Mutating a nanobody against a bacterial Hpt domain

The target is a bacterial protein containing an Hpt (histidine phosphotransfer) domain, a helical fold used in signalling. Its binding site is a mostly helical surface with a hydrophobic centre and charged edges.

Target sequence: MTGDGLSSPVDLSYLQEYTDGDTEMIASLLDVFRETVSESLEVLKSAIQDPSMASWKSAAHKLKGAAGYVGATHMKALCDTAQNMDEGTLEEKQARFNEILYSYERVTLFLKERKL

Starting nanobody: QVQLVESGGGVVQTGDSLMLSCTVSGHTFGIIILGWFRQTPRKQREFVAAIKWNGARTIYGNSVKGRFTVSRDNAKNMVYLRMNSLKPEDTAVYFCAVFRLGTDSSGDTVIKVYWGQGTQVTVSS

The predicted pose of the binder on its target:
Amino acid sequence: MTGDGLSSPVDLSYLQEYTDGDTEMIASLLDVFRETVSESLEVLKSAIQDPSMASWKSAAHKLKGAAGYVGATHMKALCDTAQNMDEGTLEEKQARFNEILYSYERVTLFLKERKL
Amino acid sequence: QVQLVESGGGVVQTGDSLMLSCTVSGHTFGIIILGWFRQTPRKQREFVAAIKWNGARTIYGNSVKGRFTVSRDNAKNMVYLRMNSLKPEDTAVYFCAVFRLGTDSSGDTVIKVYWGQGTQVTVSS
């Protein structure tokens, strides 16, 4: 049970399709996903203070792509919202960052529960 | 498109070493993992080894761990599989495969997988 009533944070069928269910290749793709997300979250966080939206949009785009290919559709949607911001206050960017970070924490917990 | 050409296969004796190469050409932007797989007649394809395209992280199938080493040379667009202590059960067609980021018809990021044609390795007892 999800405890919050939301759908699963990851649809593993995406990864299963690419790999024909090979658990070693699924693990390898998830390692790439985690590295990409970790790096892009640091860039997104740093971009909160930057009056230019260029780094913000670039990091959000990378996060959206990574969330997409692993089947993290809720996280992907949050990243899409962040990517589409043409401007934002520090407070607005902080809120979007916090939502994305929380969604990634849910993805991480889901994967950990499945020993991924 | 990505094109993969394996080479280095052949007939060797039990205990020998062999190095396979995979030349990667075409649209190589977005490659994230290169893997080696092998197949014998009447069996499903078996994972052998994988390496991240940008990094040193490697992973190996249990049957080859400690005997095989995967490596890469991005300047030459090549990936290698060094196979030591070969056994008759390593006899197979070896394929390299590339996992590449791409986009689907909706513009969403997906993984696309490309396969080489394979190279035969035969280990005599």

Residues are numbered sequentially along each chain, without an antibody numbering scheme. The nanobody covers target Y18, M25, L29, V32 and Y69, and forms salt bridges around them to target D20, D31, E35 and K76. All structures and effects on binding are computed, not measured. Each mutant is made from, and compared with, the best design so far, called the parent sequence. Mutations always refer to the nanobody.

Here's what I32W, I59K, T109M and V113N together do to this binder: they sharply lower its predicted affinity. In the parent sequence, I32 in CDR1 touches target L29 and V32, I59 in CDR2 meets target E24, and T109 and V113 in CDR3 rest on target G65 and Y18. The mutant has no reliable modelled pose. Added bulk at 32 or 109 may crowd the interface, but no single mutation can be blamed.

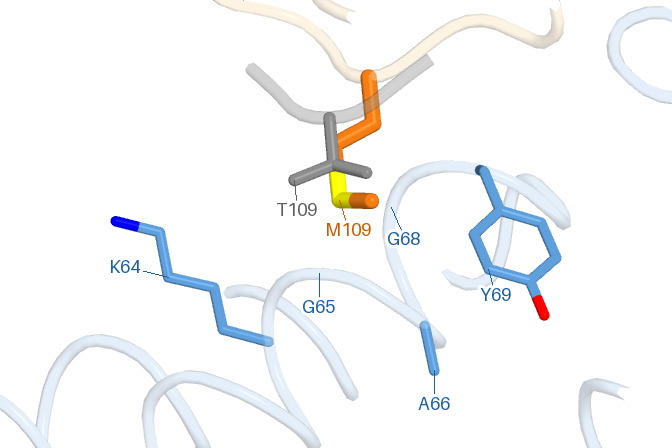
T109M, overlaid on the parent's pose near target G65, G68 and Y69, with the old side chain gray, the new one orange and the target blue. These views use one predicted model apiece and draw its polar contacts as dashes; a bond that most other predictions lack is treated as absent in the text.

F99K leaves the nanobody a much weaker binder in the prediction. F99, in CDR3, lies against target M25 and L29, and with lysine the model finds no convincing complex. Burying a charge among these nonpolar side chains is probably costly.

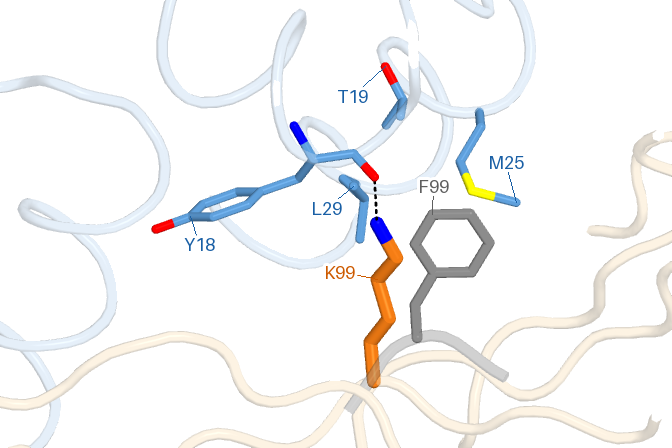
F99K beside target Y18, T19, M25 and L29.

Against the target, I33S, R57T, I59N and I111M make for a far worse predicted binder. I33 in CDR1 normally covers target M25, S28, L29 and V32, while I111 in CDR3 meets target Y18, L29 and Y69. R57 in CDR2 pairs with target D31, and I59 touches target E24. No dependable pose emerges, plausibly because hydrophobic surface and a charge pair are removed at once.

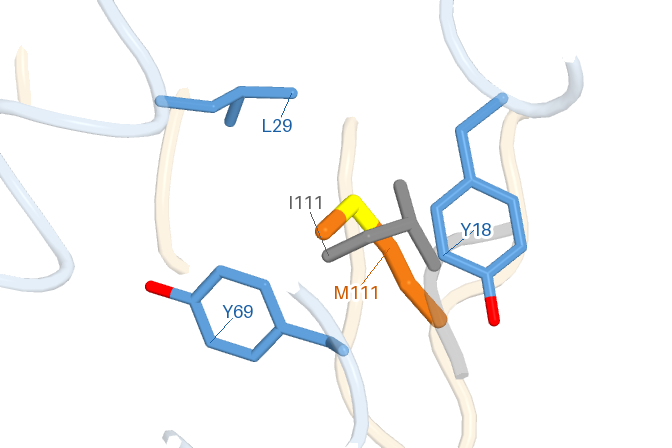
I111M near target Y18, L29 and Y69.

Consider I111M alone, which is expected to worsen binding greatly. Methionine still touches target Y18 and Y69, but loses target L29 and the backbone hydrogen bond to Y18. New contacts elsewhere, including a salt bridge from R57 to target E35, do not compensate. The branched, stiffer isoleucine may seat this loop better. This mutation could by itself account for the previous mutant's drop.

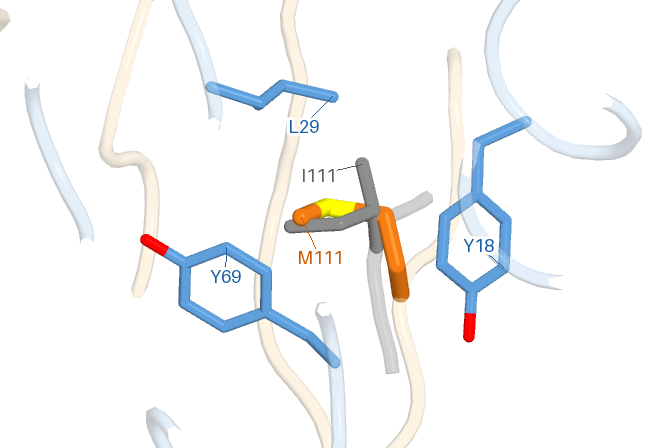
I111M as a single mutation, with target Y18, L29 and Y69.

In our computational screen, K52H, R57Y, L101Y and I111F together are predicted to weaken binding severely. They remove the CDR2 charges that pair with target E35 and D31, and put rings at two CDR3 positions that touch target Y69. The pose becomes uncertain, so lost charge cannot be separated from possible crowding.

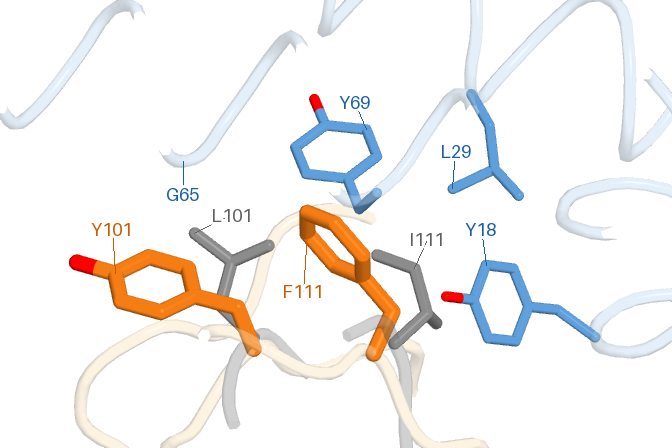
I111F and L101Y, overlaid on the parent's pose near target Y18, L29, G65 and Y69.

Here's what I32L does: it raises predicted affinity. Isoleucine touches target L29 and V32, whereas leucine keeps V32 and trades L29 for Y69. Leucine is just as large and nonpolar but branches farther from the backbone, which may help it reach the target's tyrosine ring. This mutant becomes the parent sequence.

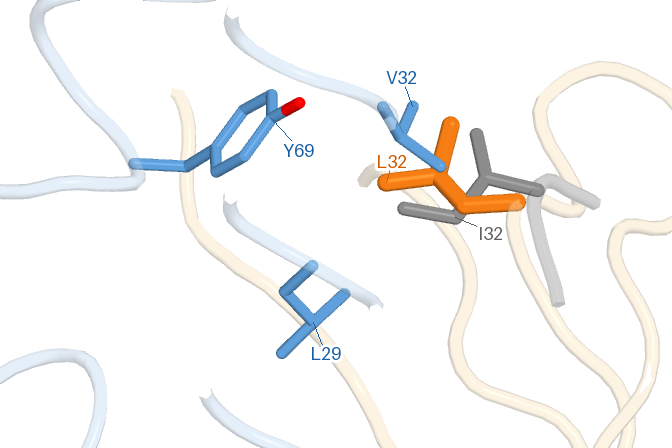
I32L among target L29, V32 and Y69.

F99Y leaves the nanobody a stronger binder, as modelled. In the current parent, phenylalanine touches target T19, M25 and L29, and tyrosine touches the same residues, so the contacts do not explain the gain. The ring is preserved, and its added hydroxyl may suit the polar surroundings of target T19. F99Y is carried forward with I32L.

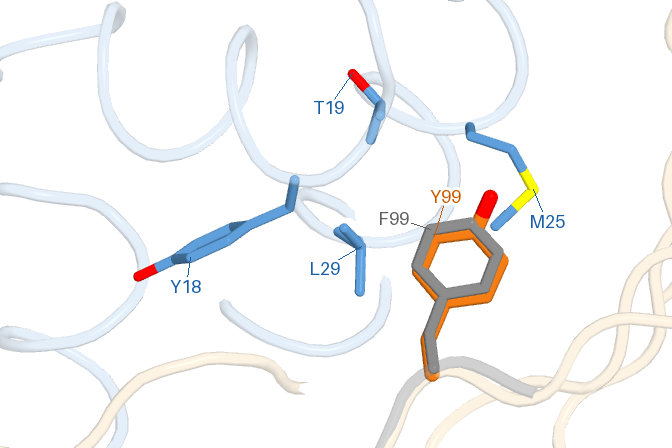
F99Y beside target Y18, T19, M25 and L29.

Against the target, Y99L makes for a much worse computed binder. Leucine holds on to target M25 and L29 but no longer reaches T19, and a new contact between nanobody A50 and target M25 does not make up for it. Being hydrophobic seems insufficient here: the position appears to need a ring's length and flat face.

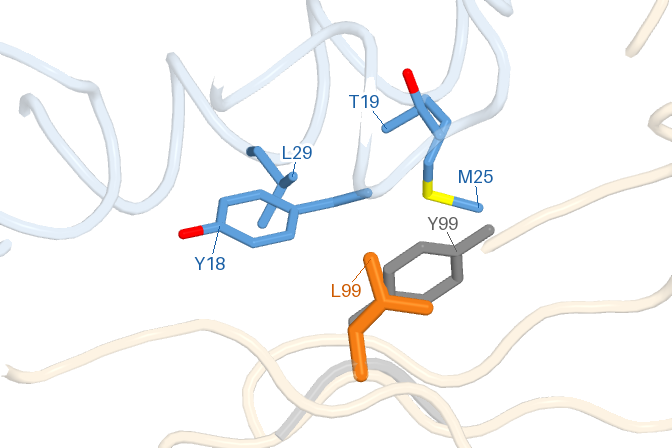
Y99L with target Y18, T19, M25 and L29.

Consider I33L, R57A, V110I and V113W, which together are expected to worsen binding considerably. They reshape the side chain over target M25 and L29, remove the salt bridge to target D31, and enlarge CDR3 positions 110 and 113 beside target Y18. The model cannot place this mutant with confidence. Tryptophan may be too large, but that is not tested alone.

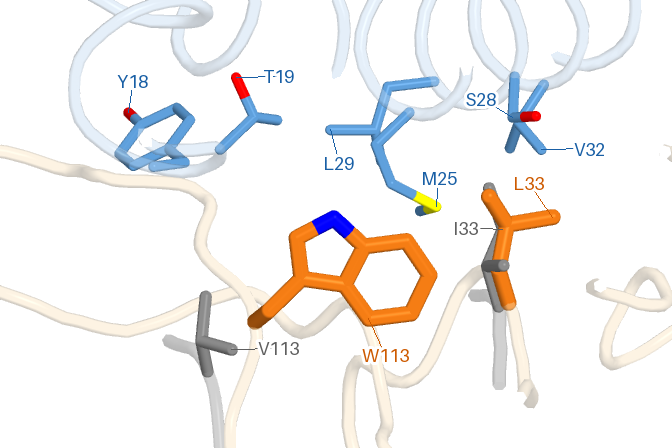
I33L and V113W, overlaid on the parent's pose near target Y18, M25, L29 and V32.

In our screen, G55S is predicted to leave binding essentially unchanged. Neither glycine nor serine at this CDR2 position makes a lasting contact with the target, so the added hydroxyl presumably has little to work on. The parent sequence stays.

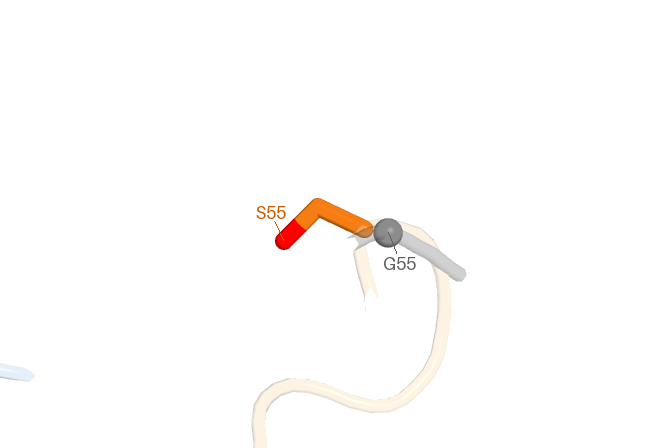
G55S, with no target residue close enough to draw.

Here's what I33V does: it keeps predicted affinity about the same. The shorter valine retains target M25, S28 and L29 but gives up V32, while nanobody L32 and I111 pick up contact with target L29. These shifts may offset each other. The mutant is not kept.

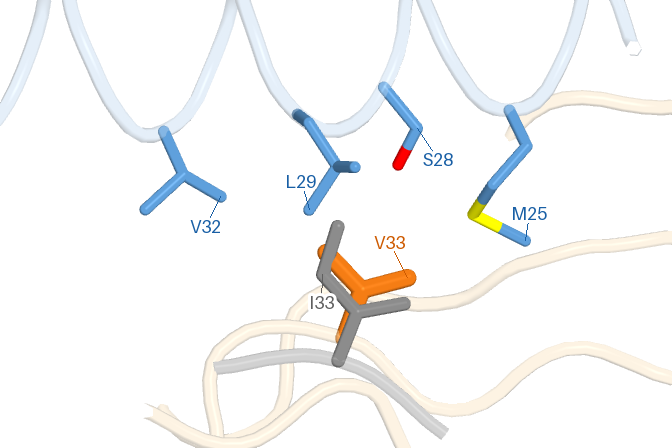
I33V against target M25, S28, L29 and V32.

Y99E leaves the nanobody a far weaker predicted binder. The ring that spans target T19, M25 and L29 gives way to a carboxylate, and no credible pose remains. As with the earlier lysine, the likely problem is a charge in a largely nonpolar spot.

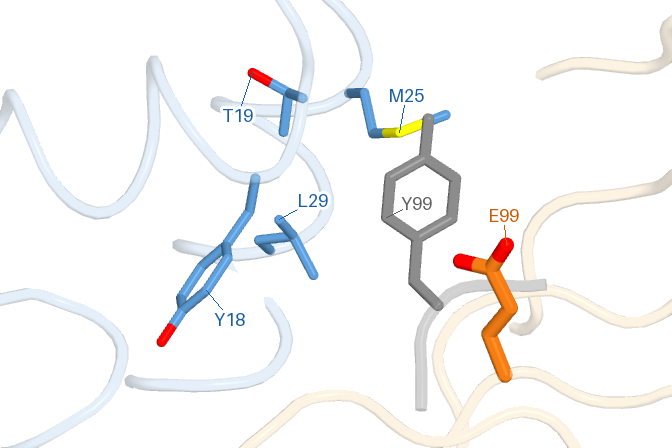
Y99E near target Y18, T19, M25 and L29.

Against the target, I33V, K52T, G55S and V110I make for a better predicted binder. T52 keeps the contact with target V32 but gives up the lysine's salt bridge to target E35, which now takes a hydrogen bond from S55. V33 again lets go of target V32, and I110, like the valine before it, rests on target Y18. Elsewhere, nanobody L32, R57 and I59 gain packing against target L29, D31 and A27, respectively.

I33V and G55S are each neutral alone, so the gain presumably involves K52T, V110I or the combination. One possibility is that shortening residue 52 lets the serine approach target E35. All four mutations enter the parent sequence.

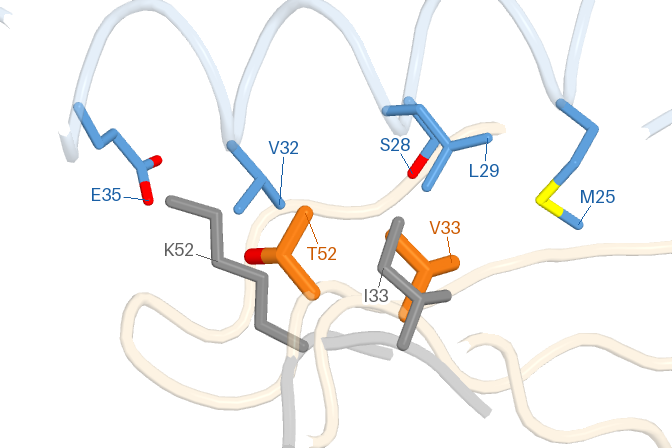
I33V and K52T beside target M25, S28, L29, V32 and E35.

Consider Y99K, which is expected to worsen binding drastically. The tyrosine's packing on target T19, M25 and L29 is replaced by a flexible, charged chain, and the model settles on no trustworthy pose. Lysine thus fares poorly in both backgrounds, even with the acidic target D20 nearby.

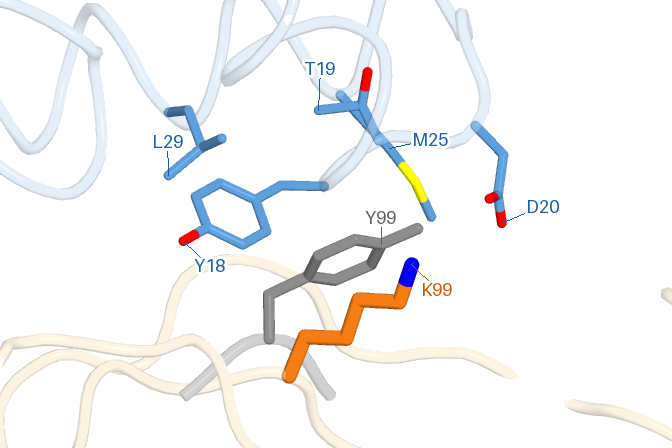
Y99K near target Y18, T19, D20, M25 and L29.

In our screen, I59L is predicted to have little effect on binding. Isoleucine touches target E24, A27 and S28, while leucine keeps only E24. This suggests that the lost contacts contribute little. The parent sequence keeps I59.

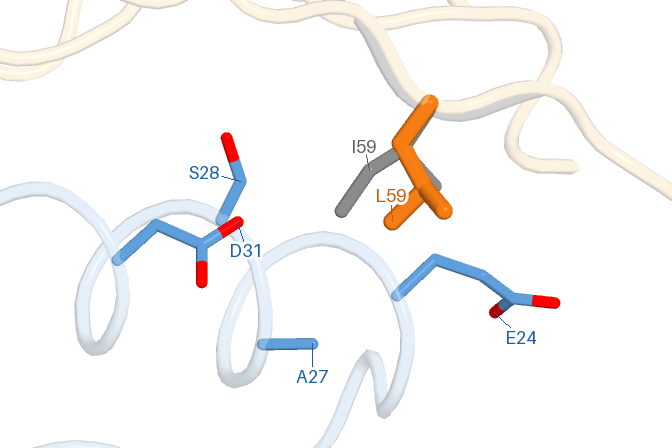
I59L alongside target E24, A27, S28 and D31.

Here's what F29S, W53Y, R57K and D108N do together: they leave predicted affinity roughly where it is. Nanobody positions 29 in CDR1 and 53 in CDR2 have no persistent target contact before or after. K57 preserves the packing and salt bridge with target D31, and N108 in CDR3 replaces a salt bridge to target K76 with a hydrogen bond. Keeping both polar partners engaged may explain the tolerance. These mutations are not adopted.

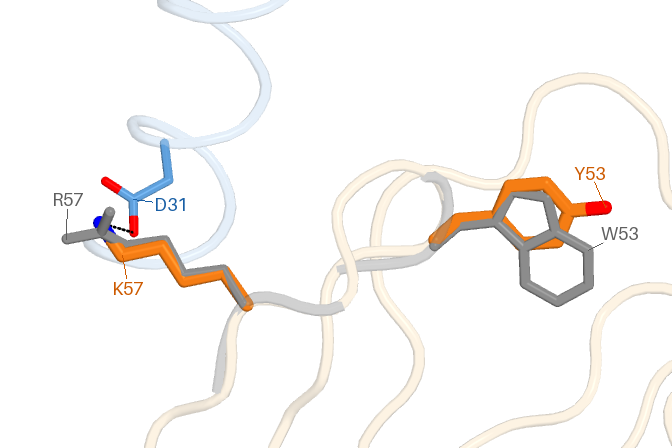
R57K and W53Y, with target D31.

The best design overall carries I32L, I33V, K52T, G55S, F99Y and V110I. It is predicted to bind far better than the starting nanobody, and its modelled interface is confident.

Final sequence: QVQLVESGGGVVQTGDSLMLSCTVSGHTFGILVLGWFRQTPRKQREFVAAITWNSARTIYGNSVKGRFTVSRDNAKNMVYLRMNSLKPEDTAVYFCAVYRLGTDSSGDTIIKVYWGQGTQVTVSS

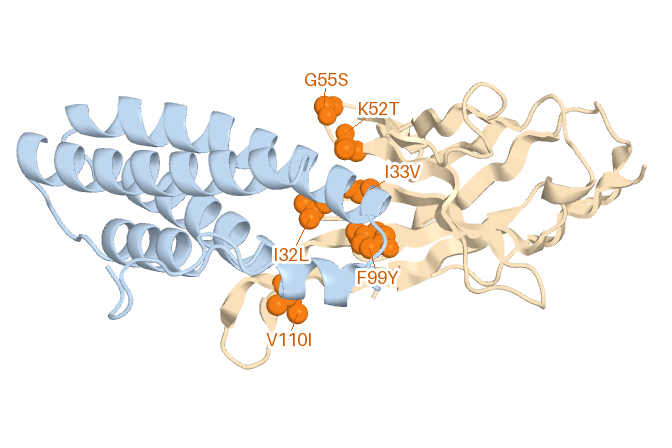
The final complex, with the target pale blue, the nanobody pale orange and side chains that differ from the start as orange spheres.

The predictions favor a binder that covers the target's hydrophobic centre with closely fitting side chains. Nanobody position 99 needs an aromatic ring across target T19, M25 and L29, preferably tyrosine. Position 111 favors isoleucine against target Y18, L29 and Y69, position 32 favors leucine reaching target V32 and Y69, and position 33 accepts valine or isoleucine. Framework F37 and F47 also cover target M25, and L101 and I110 meet the target's tyrosines, though their individual contributions are not isolated.

At the edges, the predictions allow more variety: arginine or lysine at 57 for target D31, aspartate or asparagine at 108 for target K76, and serine at 55 for target E35 when paired with threonine at 52, all seen within combined changes. They argue against a charge or leucine at 99 and methionine at 111. Combinations that put large aromatics at contact positions or remove the positive charge at 57 also fare badly, although the responsible mutations remain uncertain.